The target is a bacterial acyl-coenzyme A thioesterase, THEM4.

Target sequence: MTNEEAATVSARNGHAGCLLCGTNNPRSMNLSFLATEDGGVRTQFQTHTELQGYDGILHGGIIASLLDSAMTHCLFYAEVQAVTGDLHVRFVQSVPCDVSLEIRAWILTSYPPLYRLRAEITLEKRLMAWAEAKFMQRRVSS

Starting minibinder: SLDEILDNMSDEQLQWALWMALDQIDRRISDEQQELANSIIEKMGYPPLTKEQILDFQFLIPPNQ

Predicted structure:
């Protein structure tokens, strides 16, 4: 994994115990996202056989979790705490274990409280899976 | 009235109501559909949206330039 000097997306909004990104979860995958110049986020993720579904193939549920985490962190970068209203995942190609994936997410529409995001997983620039999701920001104040 | 109904909703109920209102919208959004969505949006503390913004969110149809 290459260490980048780009801004790291803050996880200060209650994800300390998160299975994917939490620093206080010993089982965490320790995902950390970097901001991109176009306002999105990206990270690299090394797959391994402990995350497989069928032999040698990354579990589809893990793929969905990675895509959701990327979109959630994109909103964290924008300082938005939101809940997922729907999540649509397309599995384009089976993802093997023991490879390095790139995961990216970005905002498609931003009309508070309504946000629509997209995330993509690529292997050597080949699209392996993508998701689109609608998020709703929580009520202001009180 | 609608405002009284919305005043008695929890944050989760307001979110659910807005999802339901948006889910009813086809690409020919009516004034009544826009007004309902915006009543809920404003109750949640956000400024109202134009029809074009709602359509861009729901169907990725960008606002006119």
């Amino acid at each position: 994994m290459t260490n980048e000097e780009a801004a790291t997306v803050s996880a200060r909004n209650g994800h300390a115990g998160c299975l994917l990104c939490g620093t206080n979860n010993p089982r965490s995958m320790n995902l950390s996202f970097l901001a991109t110049e176009d306002g999105g986020v990206r990270t690299q993720f090394q797959t391994h056989t402990e995350l497989q579904g069928y032999d040698g193939i990354l579990h589809g549920g893990i793929i969905a979790s990675l895509l959701d985490s990327a979109m959630t962190h994109c909103l964290f970068y924008a300082e938005v705490q939101a809940v997922t209203g729907d999540l649509h995942v397309r599995f384009v190609q089976s993802v093997p274990c023991d490879v390095s994936l790139e995961i990216r997410a970005w905002i498609l529409t931003s009309y508070p409280p309504l946000y629509r995001l997209r995330a993509e997983i690529t292997l050597e620039k080949r699209l392996m899976a993508w998701a689109e999701a609608k998020f709703m920001q929580r009520r202001v104040s009180s | 009235s609608l405002d009284e109904i919305l005043d008695n909703m929890s944050d989760e109920q307001l979110q659910w109501a807005l999802w339901m209102a948006l889910d009813q919208i086809d690409r020919r959004i009516s004034d009544e559909q826009q007004e309902l969505a915006n009543s809920i949006i404003e109750k949640m503390g956000y400024p109202p949206l134009t029809k074009e913004q709602i359509l861009d969110f729901q169907f990725l149809i960008p606002p006119n330039q």

Every structure and every shift in binding here comes from computation, not measurement.

Would you order the p.Gln15Met variant over the starting design, our first reference? Gln15, in the binder's second helix, rests against target Met136. The prediction is far worse binding, and the variant finds no reliable placement on the target. The polar amide may matter in this setting, but its contact does not explain so large a drop.

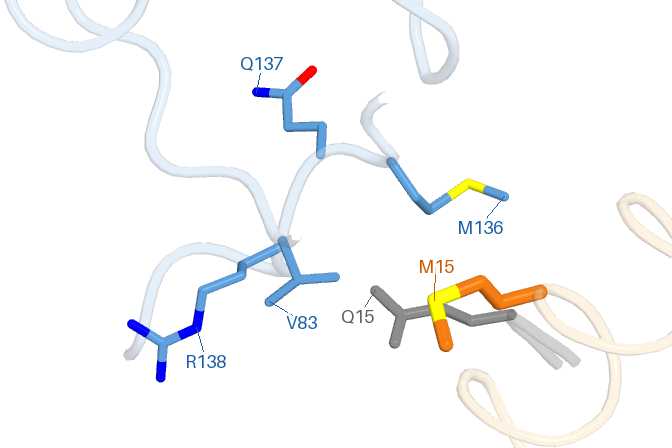
Binder p.Gln15Met, with the old side chain in gray, the new one in orange, and target Val83, Met136, Gln137 and Arg138 in blue. These views use one predicted model apiece and draw its polar contacts as dashes; some don't hold up in repeat predictions, and the text doesn't count them.

Is p.Ile41Met a stronger or weaker binder than the reference? Ile41, in the binder's third helix, sits against target Pro113. Much weaker, by prediction, with no convincing bound arrangement. Methionine is also hydrophobic, so the proline ring probably favors the particular shape of isoleucine.

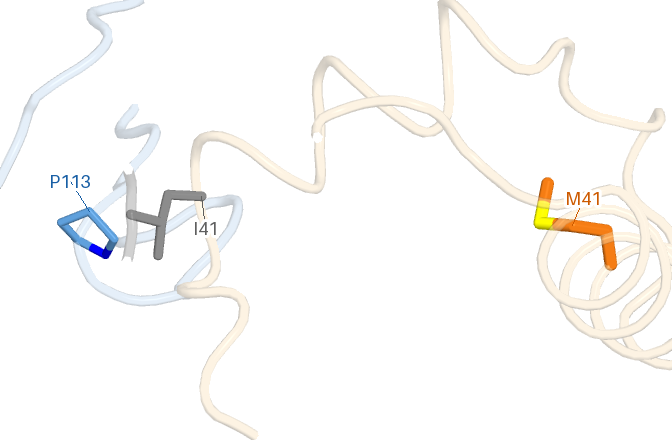
Binder p.Ile41Met beside target Pro113, overlaid on the reference pose.

Do p.Leu14Gln, p.Tyr46Ile and p.Pro47Ile together leave affinity intact? Leu14, in the binder's second helix, touches target Arg139. In a binder loop, Tyr46 lies against target Pro112, Pro113, Gln137 and Val140 and hydrogen-bonds to the backbone of Arg138, while its neighbor Pro47 grazes target Pro112. No, predicted affinity falls steeply, and the binding mode becomes uncertain. Losing the tyrosine is a plausible cause, but the three effects cannot be separated here.

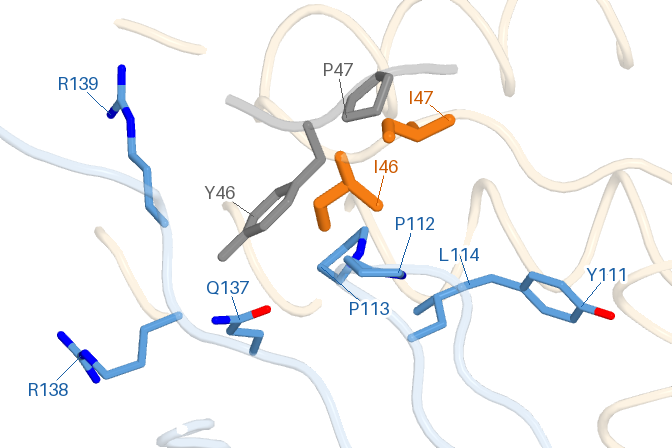
Binder p.Tyr46Ile and p.Pro47Ile overlaid on the reference pose, near target Pro112, Pro113, Gln137 and Arg138.

Does p.Leu60Phe make a tighter or a looser binder? Leu60, in the loop after the binder's fourth helix, leans on target Leu108 and Arg116. Tighter, the prediction says. Phenylalanine keeps both partners and also reaches target Thr109, suggesting that the broad ring covers more of these strands. This variant becomes the reference.

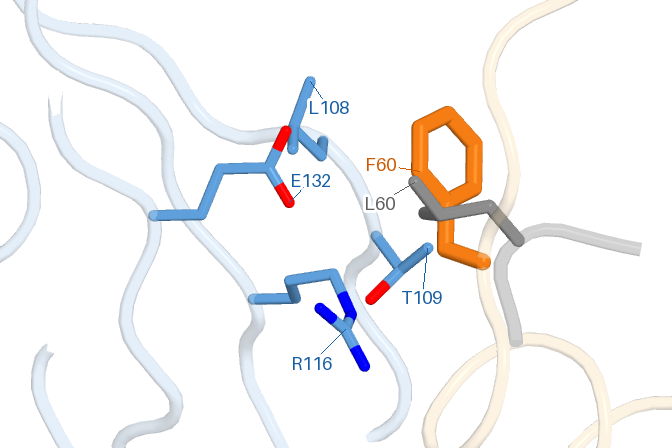
Binder p.Leu60Phe with target Leu108, Thr109, Arg116 and Glu132.

Would you call p.Phe57Tyr enhancing, neutral or detrimental? Phe57, in the binder's fourth helix, nestles among target Tyr111, Leu114, Tyr115, Arg116 and Lys134, and its backbone hydrogen-bonds to Arg116. Strongly detrimental, as computed. The backbone bond survives, but packing against target Tyr111 and Arg116 goes, even as binder Leu49 picks up target Leu114 and binder Phe60 picks up target Glu132. The added hydroxyl probably fits poorly and shifts the ring.

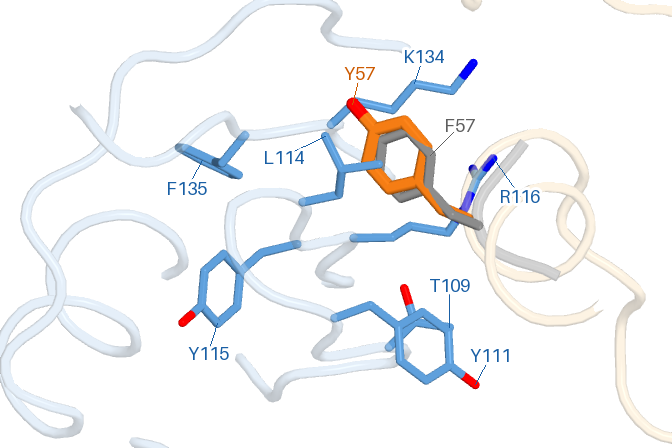
Binder p.Phe57Tyr among target Tyr111, Leu114, Tyr115, Arg116 and Lys134.

Is p.Asp56His worth ordering? Asp56, in the binder's fourth helix, touches target Tyr111 and hydrogen-bonds to it. Yes, binding is predicted to improve. Histidine preserves both interactions and adds contact with target Thr109, so its ring seems to supply extra surface while remaining a hydrogen-bond partner. The reference now carries His56 and Phe60.

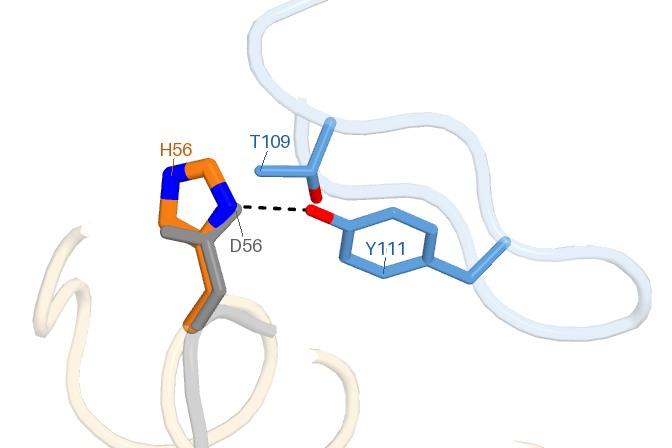
Binder p.Asp56His with target Thr109 and Tyr111.

Does p.Tyr46Phe strengthen or weaken binding? Binder Tyr46 covers target Pro112, Pro113, Gln137 and Val140, and now hydrogen-bonds to Gln137 as well as the Arg138 backbone. It weakens the predicted binding. The ring contacts remain, but both hydrogen bonds vanish, as does one from the backbone of binder Gln58 to target Arg116. The hydroxyl likely helps secure this target loop.

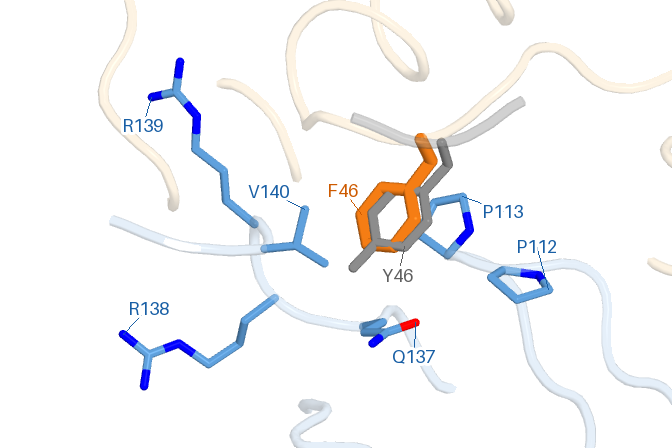
Binder p.Tyr46Phe with target Pro112, Pro113, Gln137, Arg138 and Val140.

Does affinity survive p.Ser30Thr? Ser30 lies in a binder loop and has no lasting contact with the target. Yes, predicted affinity is about the same. Threonine also stays clear of the target, which probably explains why its extra methyl group matters so little. The reference keeps serine.

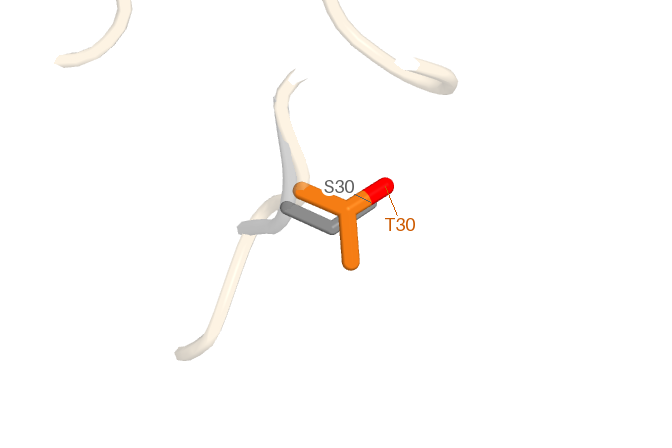
Binder p.Ser30Thr, with no target residue near enough to draw.

Would p.Tyr46Trp hold the target more tightly or more loosely? Binder Tyr46 bridges the target's Pro112 and Pro113 and its loop from Gln137 to Val140. Far more loosely, by prediction, and no dependable complex emerges. Tryptophan is aromatic and can donate a hydrogen bond, but it may be too bulky here, with its donor in a different place.

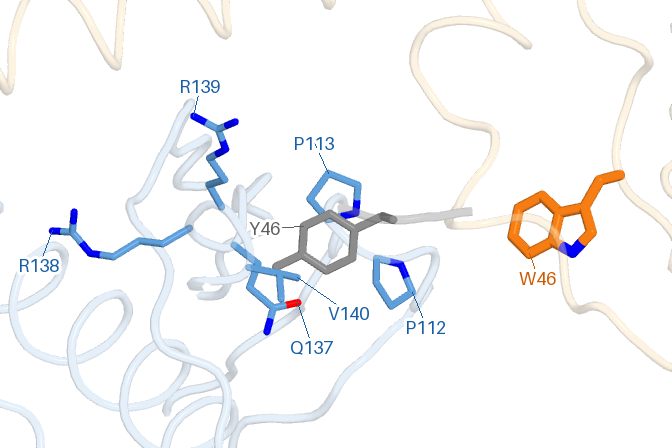
Binder p.Tyr46Trp overlaid on the reference pose, with target Pro112, Pro113 and Gln137 through Val140.

How would you classify p.Pro47Asp: helpful, neutral or harmful? This binder loop proline only brushes target Pro112 in the starting design. Very harmful to predicted affinity, leaving the binder without a clear docking position. So slight a contact cannot explain that. Proline restricts the backbone, and it may hold the neighboring Tyr46 in place.

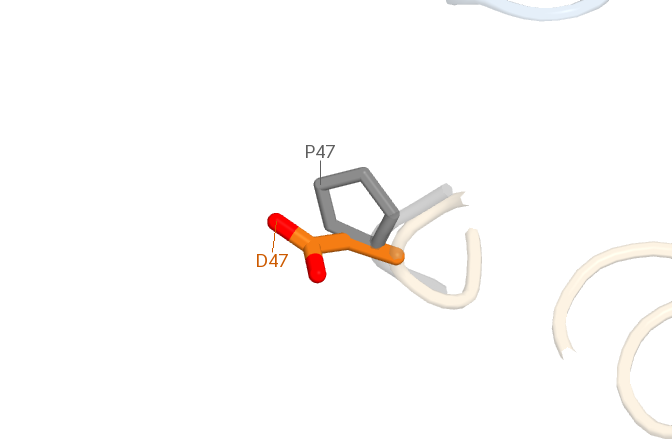
Binder p.Pro47Asp, with no target residue close enough to show.

Would you order a variant combining p.Gln15Met, p.Ser30Thr and p.Phe60Leu? In the reference, binder Gln15 touches target Met136 and hydrogen-bonds to the backbones of Met136 and Gln137. Binder Ser30 has no regular partner, and binder Phe60 rests on target Leu108 and Arg116. Yes, predicted binding is better, and this becomes the reference. Met15 trades the hydrogen bonds for packing across target Val83, Met136 and Arg138. Thr30 stays off the target, and Leu60 retains the phenylalanine's partners. Binder Met44 loses contact with target Arg139, and binder Gln58 loses a backbone hydrogen bond to target Lys134.

Wider hydrophobic contact at position 15 could contribute, but no single replacement earns the credit. Recall that p.Gln15Met alone is predicted to be far worse in the starting design, which lacks His56 and Thr30. Its effect seems to depend on the surrounding sequence.

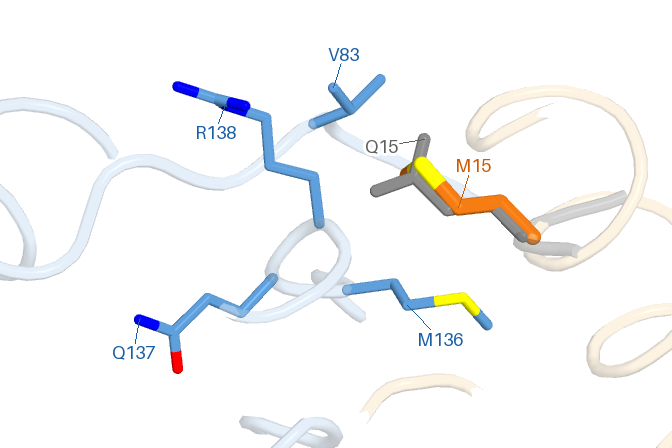
Binder p.Gln15Met in the combined variant, with target Val83, Met136, Gln137 and Arg138.

Is p.Phe57Asn stronger or weaker than this reference? Binder Phe57 now lies against target Leu114, Tyr115, Arg116 and Lys134. Much weaker, as modelled. Asparagine keeps the backbone bond to target Arg116 and gains a hydrogen bond to Thr109, but packs only against Leu114. Binder Gln58 swaps its hydrogen bond with target Lys134 for simple contact, and new contacts from binder Lys43 and Leu49 do not compensate. Taken with the tyrosine result, this suggests a site suited to a plain nonpolar ring.

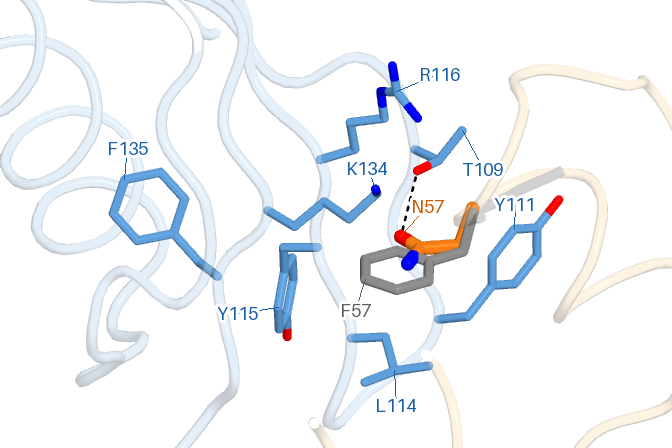
Binder p.Phe57Asn with target Thr109, Leu114, Tyr115, Arg116 and Lys134.

Does p.Leu60Gln leave affinity intact? Binder Leu60 touches target Leu108 and Arg116. Yes, computed affinity is about level. Glutamine keeps only target Arg116, while the backbone of binder Lys43 gains a hydrogen bond to target Arg139. The Leu108 contact appears dispensable, and phenylalanine's earlier advantage may come from reaching target Thr109, which binder His56 now covers. Leu60 stays in the reference.

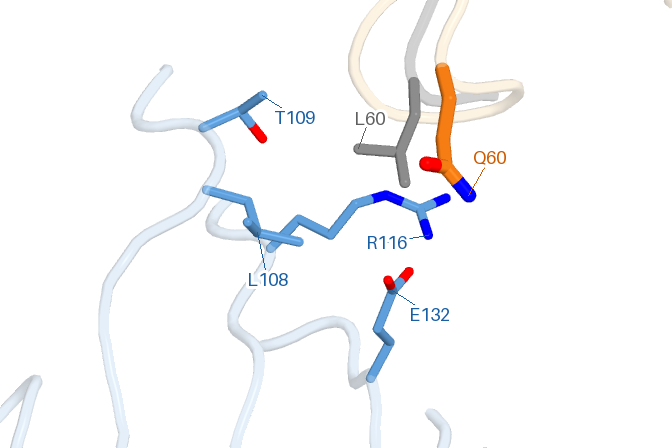
Binder p.Leu60Gln with target Leu108, Thr109, Arg116 and Glu132.

Is p.Ile41Leu tighter or looser than the reference? It exchanges binder Ile41, against target Pro113, for an isomer. Far looser, in the prediction, with no well-defined bound position. Leucine, like methionine, lacks isoleucine's branch next to the backbone, which may be needed to fit the proline or support the binder's own fold.

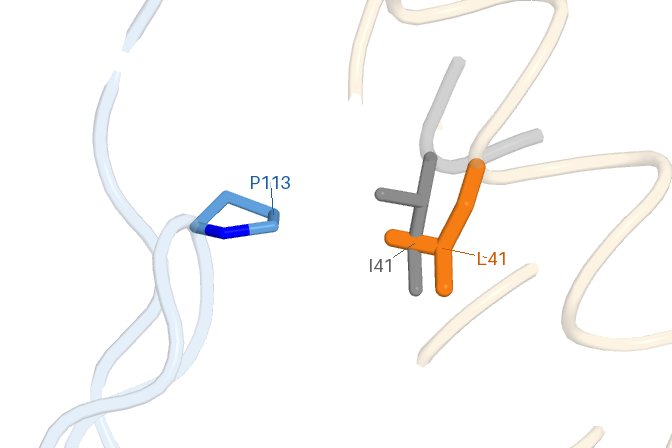
Binder p.Ile41Leu beside target Pro113.

Is p.Tyr46Asn enhancing, neutral or detrimental? Binder Tyr46 still touches target Pro112, Pro113, Gln137 and Val140, with hydrogen bonds to Gln137 and the Arg138 backbone. Severely detrimental to predicted affinity. Asparagine retains the prolines and the Gln137 bond but gives up the rest. Binder Met44 also loses its backbone bond to target Val140, although binder Phe57 regains target Tyr111. A short polar group apparently cannot span both target loops as fully as tyrosine does.

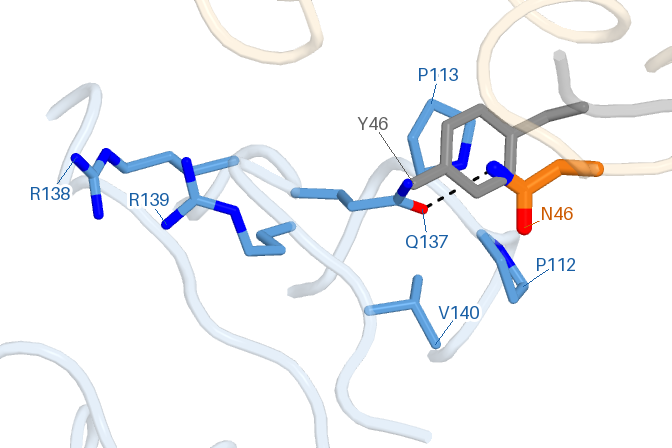
Binder p.Tyr46Asn with target Pro112, Pro113, Gln137, Arg138 and Val140.

If you order p.Leu14Val, should you expect better or worse binding? Binder Leu14 only skims target Arg139 in this reference. Expect far worse, with no trustworthy placement on the target. That faint contact offers little explanation. Valine is shorter and less favorable in helices, so it may unsettle the binder's second helix.

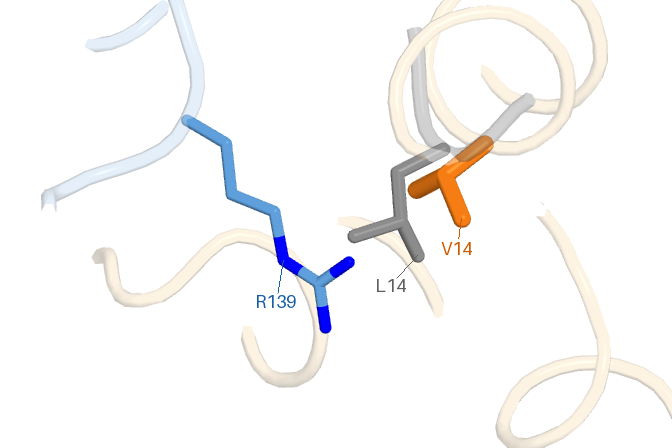
Binder p.Leu14Val near target Arg139.

Does p.Gln53Ile give a stronger or a weaker binder? Gln53, in the binder's fourth helix, lies against target Tyr111. Much weaker, by prediction, and the bound arrangement is unresolved. Perhaps a branched hydrophobic side chain cannot lie along the ring as flexible glutamine does, though the contacts leave the cause open.

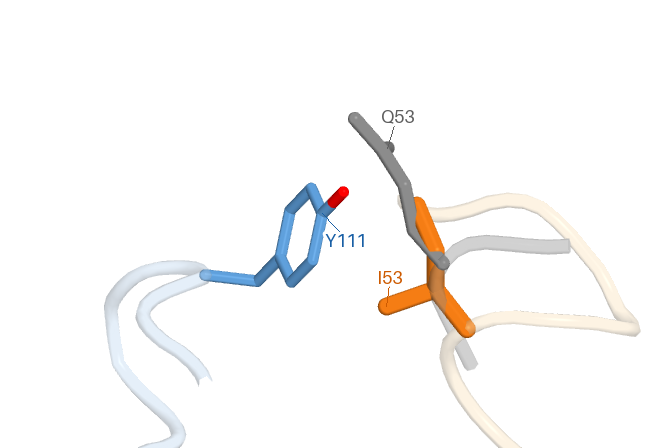
Binder p.Gln53Ile beside target Tyr111.

The best design overall carries p.Gln15Met, p.Ser30Thr and p.Asp56His. It is predicted to bind far better than the start, through a confidently modelled interface.

Its sequence: SLDEILDNMSDEQLMWALWMALDQIDRRITDEQQELANSIIEKMGYPPLTKEQILHFQFLIPPNQ

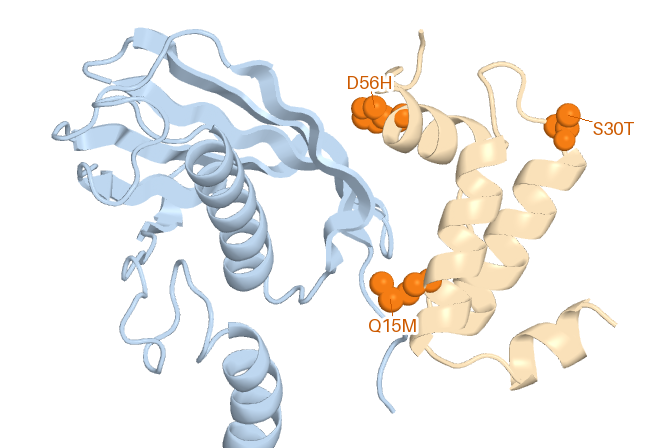
The whole final complex, with the target in pale blue, the binder in pale orange and the side chains that differ from the start as orange spheres.

So what does this target want from a binder? Along its strands, the predictions favor a plain aromatic ring at binder position 57, with histidine at 56 to touch target Thr109 and hydrogen-bond to Tyr111. At its loops, they favor tyrosine at binder position 46, for both ring and hydroxyl, and isoleucine at 41. Around target Met136, the best design places binder Met15, Leu18, Trp19 and Met44. The last three are never varied, and Met15 is favored only in the company of Thr30 and His56.

The predictions also favor keeping binder Leu14, Pro47 and Gln53 despite their modest contacts, while positions 30 and 60 allow some freedom. They argue against adding polarity at 57, resizing the side chain at 46, or assuming that one aliphatic residue can stand in for another at 14 or 41.